Interviewer: The target is a DUF4142 domain-containing protein, with this sequence: MSAQTWVQISLAAVLLNSGMAMGSPLVDGDRRFLDRVAEQGHAEQMASGAALNKATDQRVRAFARRLMDDQVNRSAELQTLSASKDHRTPGEASLAHKGQGIPIVKLSEEHFDLRYMHQIGVVGHEASVRLFEEASRSAHDPEVKAFAARHLPTLRQRLQTARRLKAAVDLKIGARPKP

The starting binder is this nanobody: QVQLVESGGGLVQAGGSLRLSCAVSGRTFSDYAVGWFRQAPGKEREFVATIVWSDGSTLYADSVKGRFTISRDTAKNMVFLQMNSLKIEDTALYYCAVEQYPLFVIFTGPEYYDYWGQGTQVTVSS

Structure prediction before any mutation:
Amino acid sequence: MSAQTWVQISLAAVLLNSGMAMGSPLVDGDRRFLDRVAEQGHAEQMASGAALNKATDQRVRAFARRLMDDQVNRSAELQTLSASKDHRTPGEASLAHKGQGIPIVKLSEEHFDLRYMHQIGVVGHEASVRLFEEASRSAHDPEVKAFAARHLPTLRQRLQTARRLKAAVDLKIGARPKP
Amino acid sequence: QVQLVESGGGLVQAGGSLRLSCAVSGRTFSDYAVGWFRQAPGKEREFVATIVWSDGSTLYADSVKGRFTISRDTAKNMVFLQMNSLKIEDTALYYCAVEQYPLFVIFTGPEYYDYWGQGTQVTVSS
Repeated sequence: MSAQTWVQISLAAVLLNSGMAMGSPLVDGDRRFLDRVAEQGHAEQMASGAALNKATDQRVRAFARRLMDDQVNRSAELQTLSASKDHRTPGEASLAHKGQGIPIVKLSEEHFDLRYMHQIGVVGHEASVRLFEEASRSAHDPEVKAFAARHLPTLRQRLQTARRLKAAVDLKIGARPKP
Repeated sequence: QVQLVESGGGLVQAGGSLRLSCAVSGRTFSDYAVGWFRQAPGKEREFVATIVWSDGSTLYADSVKGRFTISRDTAKNMVFLQMNSLKIEDTALYYCAVEQYPLFVIFTGPEYYDYWGQGTQVTVSS
């Protein structure tokens, strides 16, 4: 650890939450974290809702339902935390605002289970785990840091499950006889 | 393994035009998306445009709509970004990237793109 990092850590410990205690706005990094959590949650919720109807593998549908349940709890905590800091996270409409596409691609439902397990199950959770790991170590607001730490075990567990399920879906597709 | 090679970056005056190219090679499904992202110094990597390979559907960031056009040449496995009416704020390192398994919604976050090129620098001078 560099001398500057050591000095800053010691000073932060002495001045615990002085800049964040009363009426201080969140620093940019903490606001970006909350916004990205909201955005990832909206994407996950939308895709998981579709998976309940479109996935053909029963295990994929069960996983999607579990993610939707997790998201209800996490979103409620996120909104409470954000409101307590006078910060409004982006809603679903902000996906279009940030150039997030409204669905304009009519893709075949072939391979839906693989696409879902790849994008939402594995890739999305790898990103969420990295995002929450970083915030659990380095968020400036102690309640933001605690929020990240509290949800990280569930995200890791879902990622592990997603990796196994994606592999199983992959093998099923690769083993299927051609018509 | 997918490989992406960008080219066409350079220095251009504000109001000018530049065309970026991205050669896509290696194994992909036919239902993939190719996007352009950019990163200015001190900023996060940001979405610019994407095209779905199978049907040519496109999506643009609001900041580039009307000025940039993404297109593809299916015979050559190439994707292009035509950049017109360039502004100083368009200065950035531009990356080509592949979203290997787009769902019915094209996600524009860089975390959803599986493969990345090395980037090509675009510098817009006043």

All structures and binding outcomes here are computed predictions, not measurements.

Numbering sequentially along each chain, what does changing the binder's phenylalanine 29 to asparagine do?

Designer: It is predicted to weaken binding. Phe29, in CDR1, only grazes the target's Leu114, yet with a small polar amide there the binder has no reliable placement. So light a contact doesn't explain the loss.

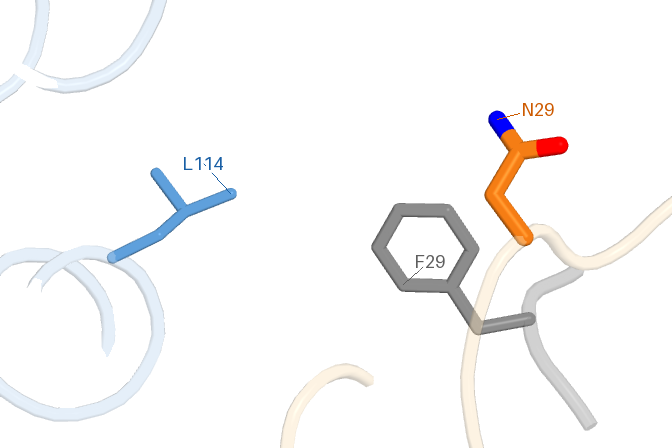
Phenylalanine 29 to asparagine, with the old side chain gray, the new one orange and target Leu114 blue. The close-ups each come from a single predicted structure, whose polar contacts are dashed; the text goes by what most predictions agree on, which may be fewer bonds.

Interviewer: What about leucine 103 to tryptophan, in CDR3?

Designer: That gives a large predicted loss. Leu103 nestles against the target's Phe112, Arg115 and Tyr116, whereas the variant finds no convincing binding mode. Tryptophan is also hydrophobic, so the likely trouble is its bulk in a snug space.

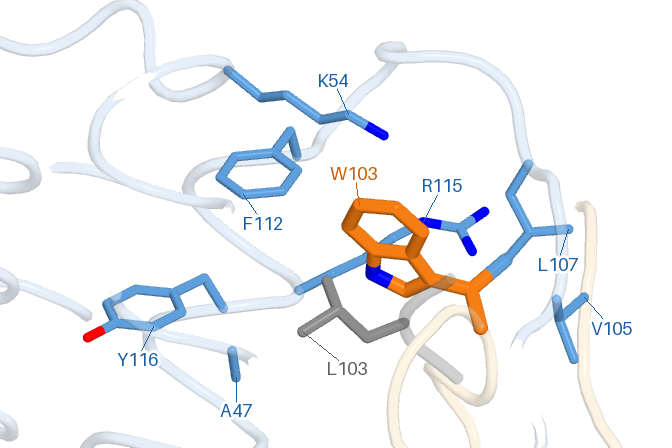
Leucine 103 to tryptophan, near target Phe112, Arg115 and Tyr116.

Interviewer: And serine 57 to tryptophan together with proline 102 to aspartate?

Designer: The calculation strongly disfavors the pair, leaving the complex uncertain. Ser57, in CDR2, has no lasting contact, while Pro102, in CDR3, brushes the target's Leu107, Arg115 and Gln119. Added bulk or a partly buried charge could be responsible, but the two can't be separated.

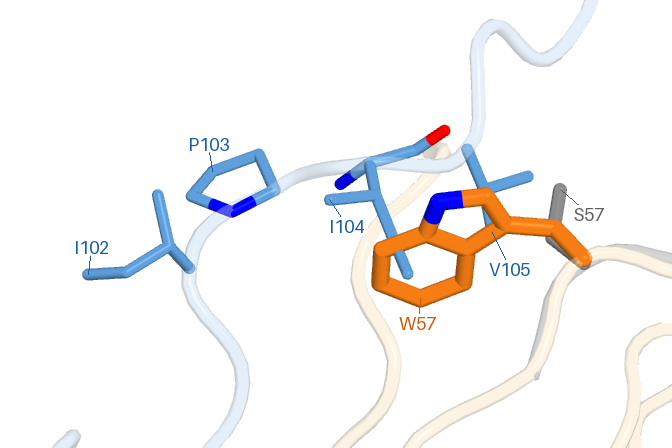
Serine 57 to tryptophan, overlaid on the earlier pose beside target Ile102, Pro103, Ile104 and Val105.

Interviewer: How does the variant with phenylalanine 104 to methionine and valine 105 to isoleucine fare?

Designer: It brings a predicted gain and becomes the current lead. Before, the binder's Phe104 rests on target Ala50 and Phe112, and its Val105 on target Met46. Now Met104 lies against target Met46 and Ala50, while Ile105 covers target Ala43 and Met46 and makes a backbone hydrogen bond to Gln119.

The binder also shifts. Its Leu59 reaches target Ile102, although Asp31 stops packing against target Arg115 and Tyr101 loses its backbone bond to target Gln119. A flexible methionine and a slightly larger branched residue may fit this nonpolar helix face better, but neither CDR3 mutation can be credited alone.

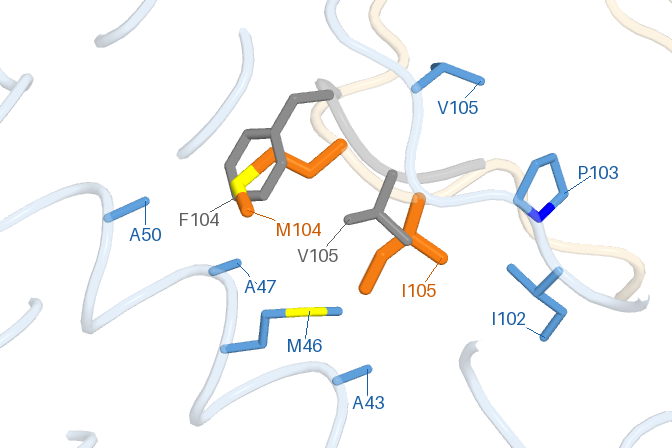
Phenylalanine 104 to methionine and valine 105 to isoleucine, with target Ala43, Met46 and Ala50.

Interviewer: On that lead, what follows from aspartate 55 to glycine plus glutamate 99 to asparagine?

Designer: Predicted binding is essentially unchanged, so neither is kept. Position 55, in CDR2, makes no stable contact either way. In CDR3, Glu99 hydrogen-bonds to target Gln119, which the shorter asparagine hardly reaches. As the binder moves, it trades contacts: Phe107 picks up target Ile120, for example, while Met104 leaves target Ala50. These changes may cancel out.

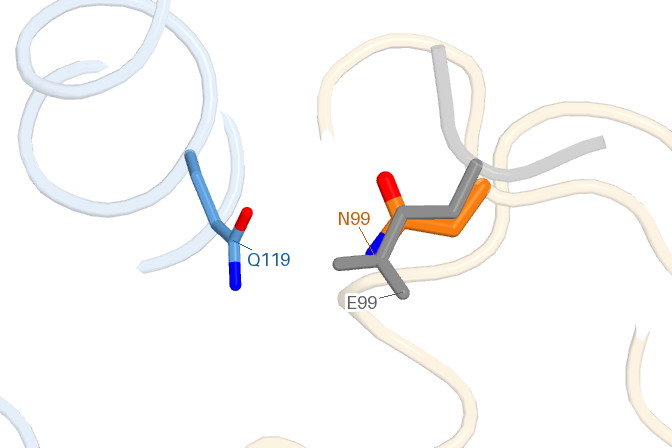
Glutamate 99 to asparagine, beside target Gln119.

Interviewer: What about tyrosine 101 to leucine with glycine 109 to serine?

Designer: They are predicted to weaken binding sharply, and no dependable complex emerges. Both sit in CDR3, where Tyr101 spreads across the target's Leu114, Arg115 and His118, and Gly109 has no regular partner. Losing the broad ring is the likelier cause, though replacing glycine could also strain the loop.

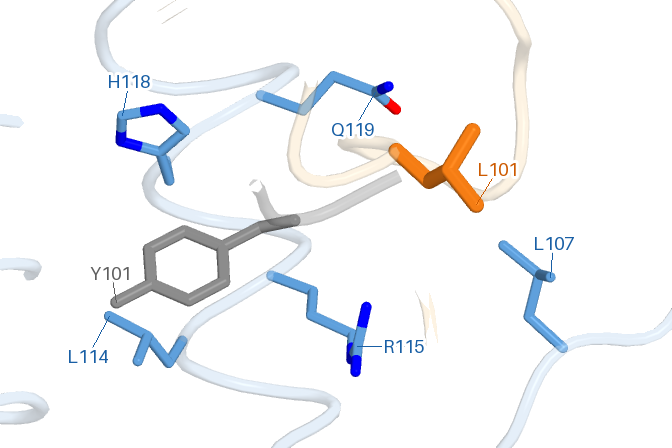
Tyrosine 101 to leucine, overlaid on the earlier pose near target Leu114, Arg115 and His118.

Interviewer: And phenylalanine 29 to glutamine with glutamate 99 to serine?

Designer: The predicted loss is large. In the current lead, Phe29 leans on target His111 and Glu99 bonds to target Gln119. The variant can't be placed with confidence. Since the earlier variant gives up the Glu99 bond at no net cost, I suspect the missing ring more.

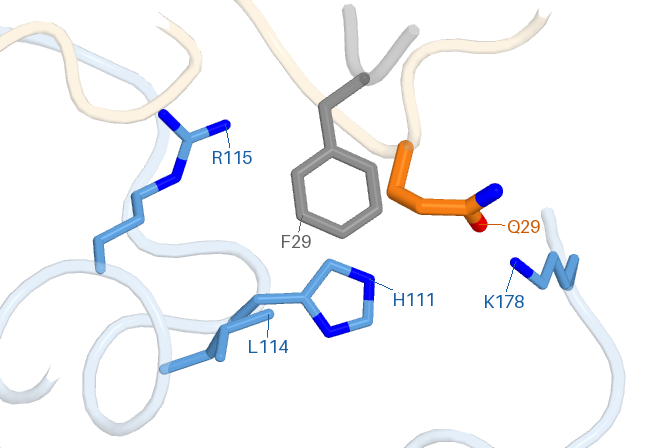
Phenylalanine 29 to glutamine, overlaid on the earlier pose near target His111, Leu114 and Arg115.

Interviewer: What does leucine 103 to histidine do?

Designer: It is heavily disfavored by the calculation. Leucine's fit against target Phe112, Arg115 and Tyr116 gives way to an ill-defined complex. With both histidine and tryptophan faring poorly, this site seems to want a nonpolar side chain of leucine's size and shape.

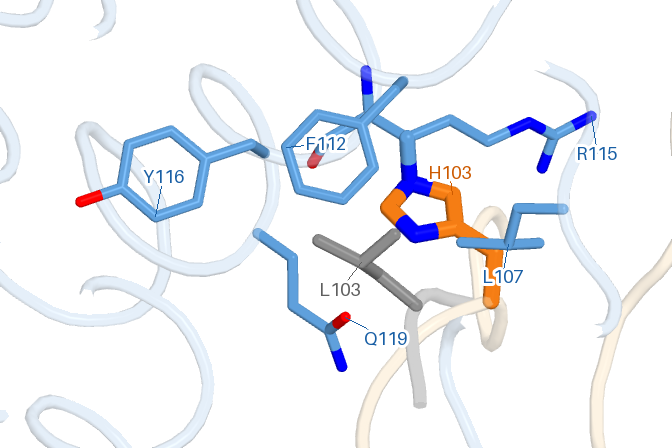
Leucine 103 to histidine, among target Leu107, Phe112, Arg115 and Tyr116.

Interviewer: And tyrosine 101 to lysine?

Designer: A steep predicted loss follows, with no settled binding mode. This time the Tyr101 mutation stands alone. Lysine has no flat face to lay across target Leu114, Arg115 and His118, and its positive charge may be repelled by the arginine.

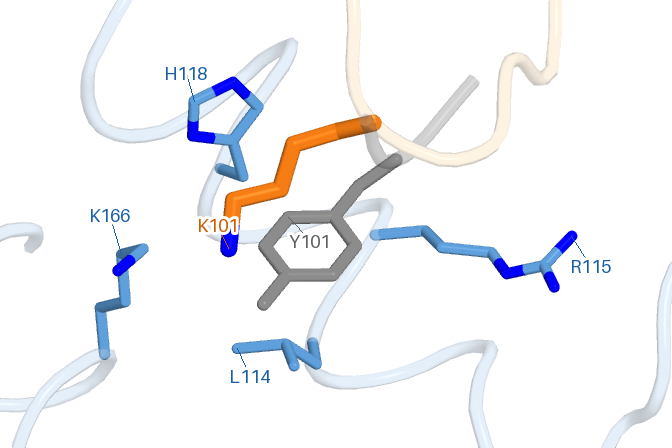
Tyrosine 101 to lysine, with target Leu114, Arg115 and His118.

Interviewer: How about phenylalanine 107 to isoleucine, further along CDR3?

Designer: That is predicted to weaken binding. Phe107 touches the target's Ala43 and Gln119, while isoleucine holds no consistent contact, probably because it is too short. The binder's Leu103 gains target Gln119, but Met104 loses target Ala50.

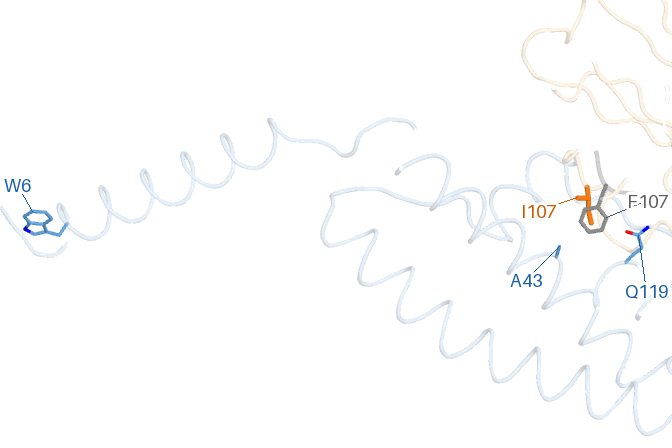
Phenylalanine 107 to isoleucine, with target Trp6, Ala43 and Gln119.

Interviewer: What happens with tyrosine 101 to aspartate and aspartate 114 to asparagine?

Designer: The calculation strongly disfavors this variant and gives it no trustworthy placement. Both CDR3 residues normally meet target His118: Asp114 through a hydrogen bond, and Tyr101 through packing that extends to target Leu114 and Arg115. A negative charge near that arginine appears not to replace the ring, though Asn114 may share the blame.

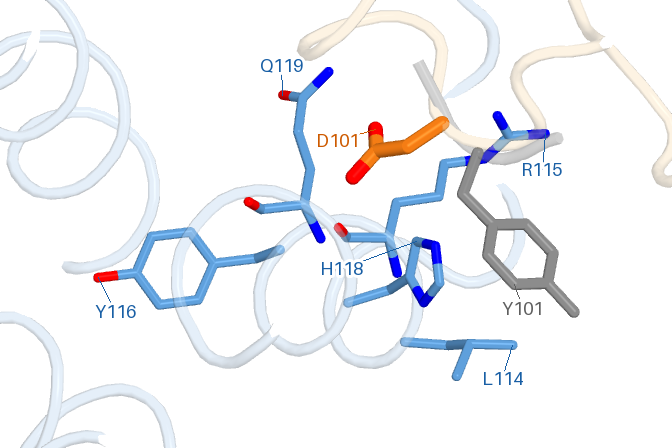
Tyrosine 101 to aspartate, overlaid on the earlier pose near target Leu114, Arg115 and His118.

Interviewer: And phenylalanine 29 to methionine with proline 102 to leucine?

Designer: Together they give a large predicted loss. The lead has Phe29 against target His111 and a backbone hydrogen bond from Pro102 to target Arg115. The variant's structure is too uncertain to show what replaces them. Both new residues are hydrophobic, which suggests a problem of shape at one site or both.

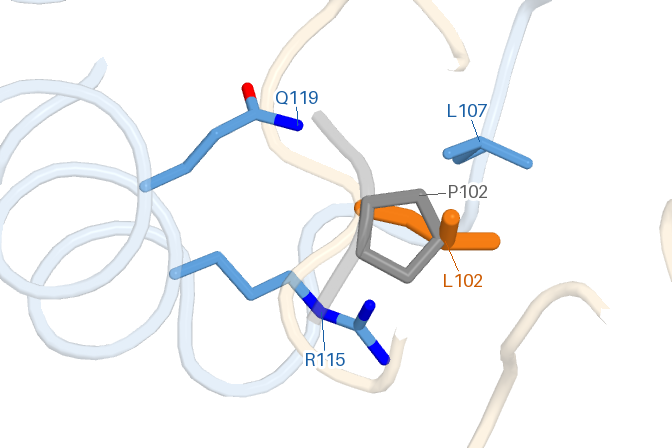
Proline 102 to leucine, overlaid on the earlier pose near target Leu107, Arg115 and Gln119.

Interviewer: What does phenylalanine 107 to leucine give?

Designer: A predicted loss. Leucine keeps target Gln119 but lets go of Ala43. Its neighbors rearrange too: Leu103 swaps target Phe112 for Ile120, and Met104 swaps target Met46 for Lys54. As with isoleucine, a smaller aliphatic group seems unable to span what the ring does.

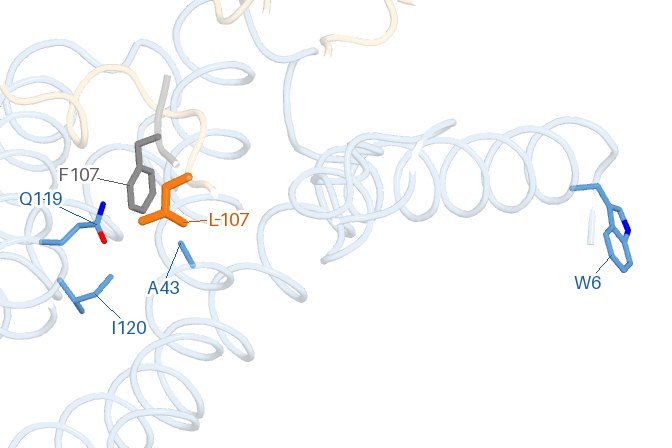
Phenylalanine 107 to leucine, with target Ala43, Gln119 and Ile120.

Interviewer: And proline 102 to arginine?

Designer: It is disfavored by the calculation. The backbone bond to target Arg115 survives, but the binder repositions. Phe29 gains target Arg115 and Met104 trades target Ala50 for Ile104, while Leu59 leaves target Gly101 and Ile102. A long, positive side chain may sit poorly so near the target's arginine.

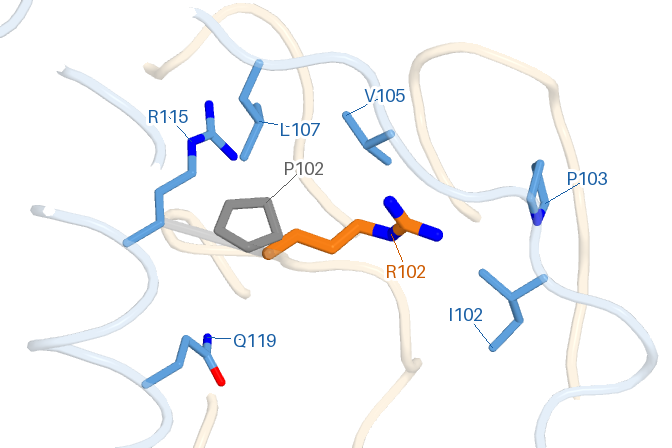
Proline 102 to arginine, near target Leu107, Arg115 and Gln119.

Interviewer: What about phenylalanine 29 to alanine?

Designer: This mutation is predicted to weaken binding greatly, leaving no clear docking arrangement. A methyl group probably can't cover target His111 as the ring does. Every variant lacking Phe29 loses ground, even where its contact is light, so the ring may also support the binder's loop structure.

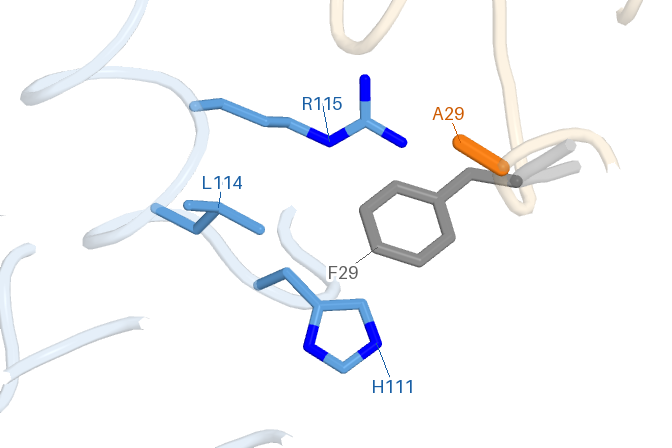
Phenylalanine 29 to alanine, overlaid on the earlier pose near target His111, Leu114 and Arg115.

Interviewer: And proline 102 to valine?

Designer: It is predicted to strengthen binding, making this variant the current lead. Valine keeps the backbone bond to target Arg115 as the binder resettles. Phe29 now meets that arginine, Ser30 hydrogen-bonds to target Glu110, and Leu103 forms a backbone-to-backbone bond with target Ser108. In exchange, Leu59 leaves target Gly101 and Ile102, and Met104 leaves target Ala50.

Arginine causes several of the same changes, so removing proline isn't enough. Compact, beta-branched valine may favor an extended backbone that allows the new hydrogen bonds.

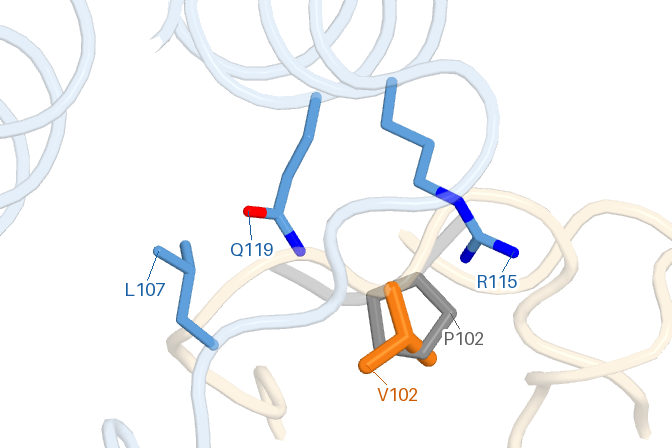
Proline 102 to valine, near target Leu107, Arg115 and Gln119.

Interviewer: From there, what about methionine 104 to isoleucine with isoleucine 105 to glutamine?

Designer: The result is a predicted loss. The binder's Ile104 retains methionine's contacts with target Met46, Ala47 and Leu107, and its backbone bond with target Val105. Gln105, however, only skims target Ala43, Ile102 and Gln119, where isoleucine provides packing and a backbone bond.

Elsewhere, Leu103 loses target Arg115 and Phe107 loses target Ile102 and Ile120, although Leu59 and Tyr101 regain contacts. A polar amide in a nonpolar spot is the likelier cause, but neither mutation is isolated.

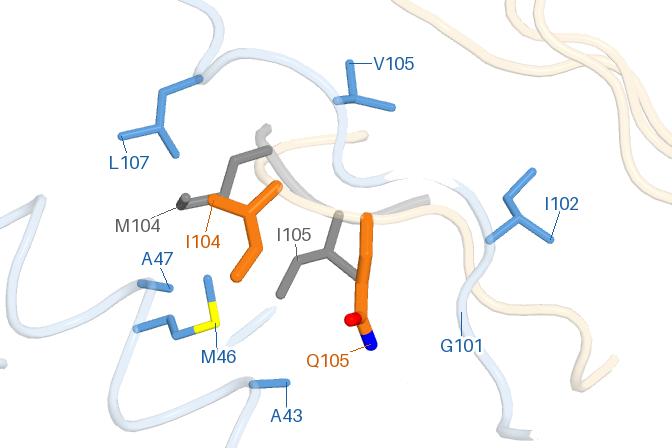
Methionine 104 to isoleucine and isoleucine 105 to glutamine, with target Ala43, Met46, Ala47 and Ile102.

Interviewer: Which design comes out best overall?

Designer: The one combining proline 102 to valine, phenylalanine 104 to methionine and valine 105 to isoleucine. It shows a large predicted gain over the start, with moderate confidence in the modelled interface.

Its sequence is: QVQLVESGGGLVQAGGSLRLSCAVSGRTFSDYAVGWFRQAPGKEREFVATIVWSDGSTLYADSVKGRFTISRDTAKNMVFLQMNSLKIEDTALYYCAVEQYVLMIIFTGPEYYDYWGQGTQVTVSS

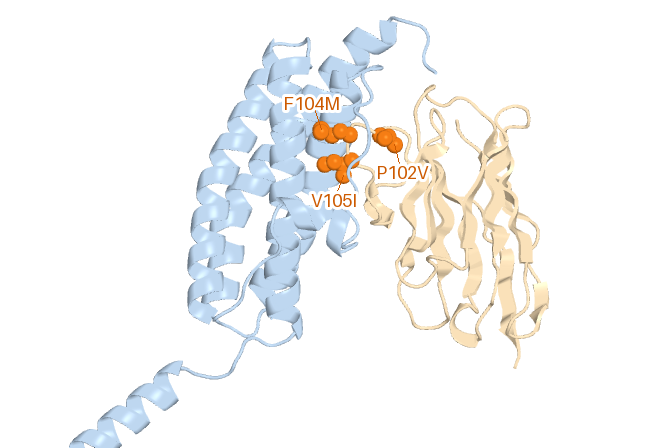
The final complex, with the target pale blue, the binder pale orange and the mutated side chains as orange spheres.

Interviewer: So what does this target want from a binder?

Designer: The predictions favor a hydrophobic CDR3 that fits the target's helices and bonds backbone to backbone with the adjoining target loop at Gly101, Val105 and Ser108.

On the binder, they favor aromatic rings at Phe29, Tyr101 and Phe107, a compact valine at 102, and leucine at 103 against target Phe112 and Tyr116. Met104 and Ile105 are favored as a pair over target Ala43, Met46 and Ala47. Hydrogen bonds from Ser30, Glu99 and Asp114 surround this core, though the Glu99 bond appears dispensable.

They argue against removing those rings, putting a ring at 103, placing charge at 101 or 102, and probably making 105 polar. Even swaps between hydrophobic residues can bring a predicted loss, so each side chain should match its site in shape as well as chemistry.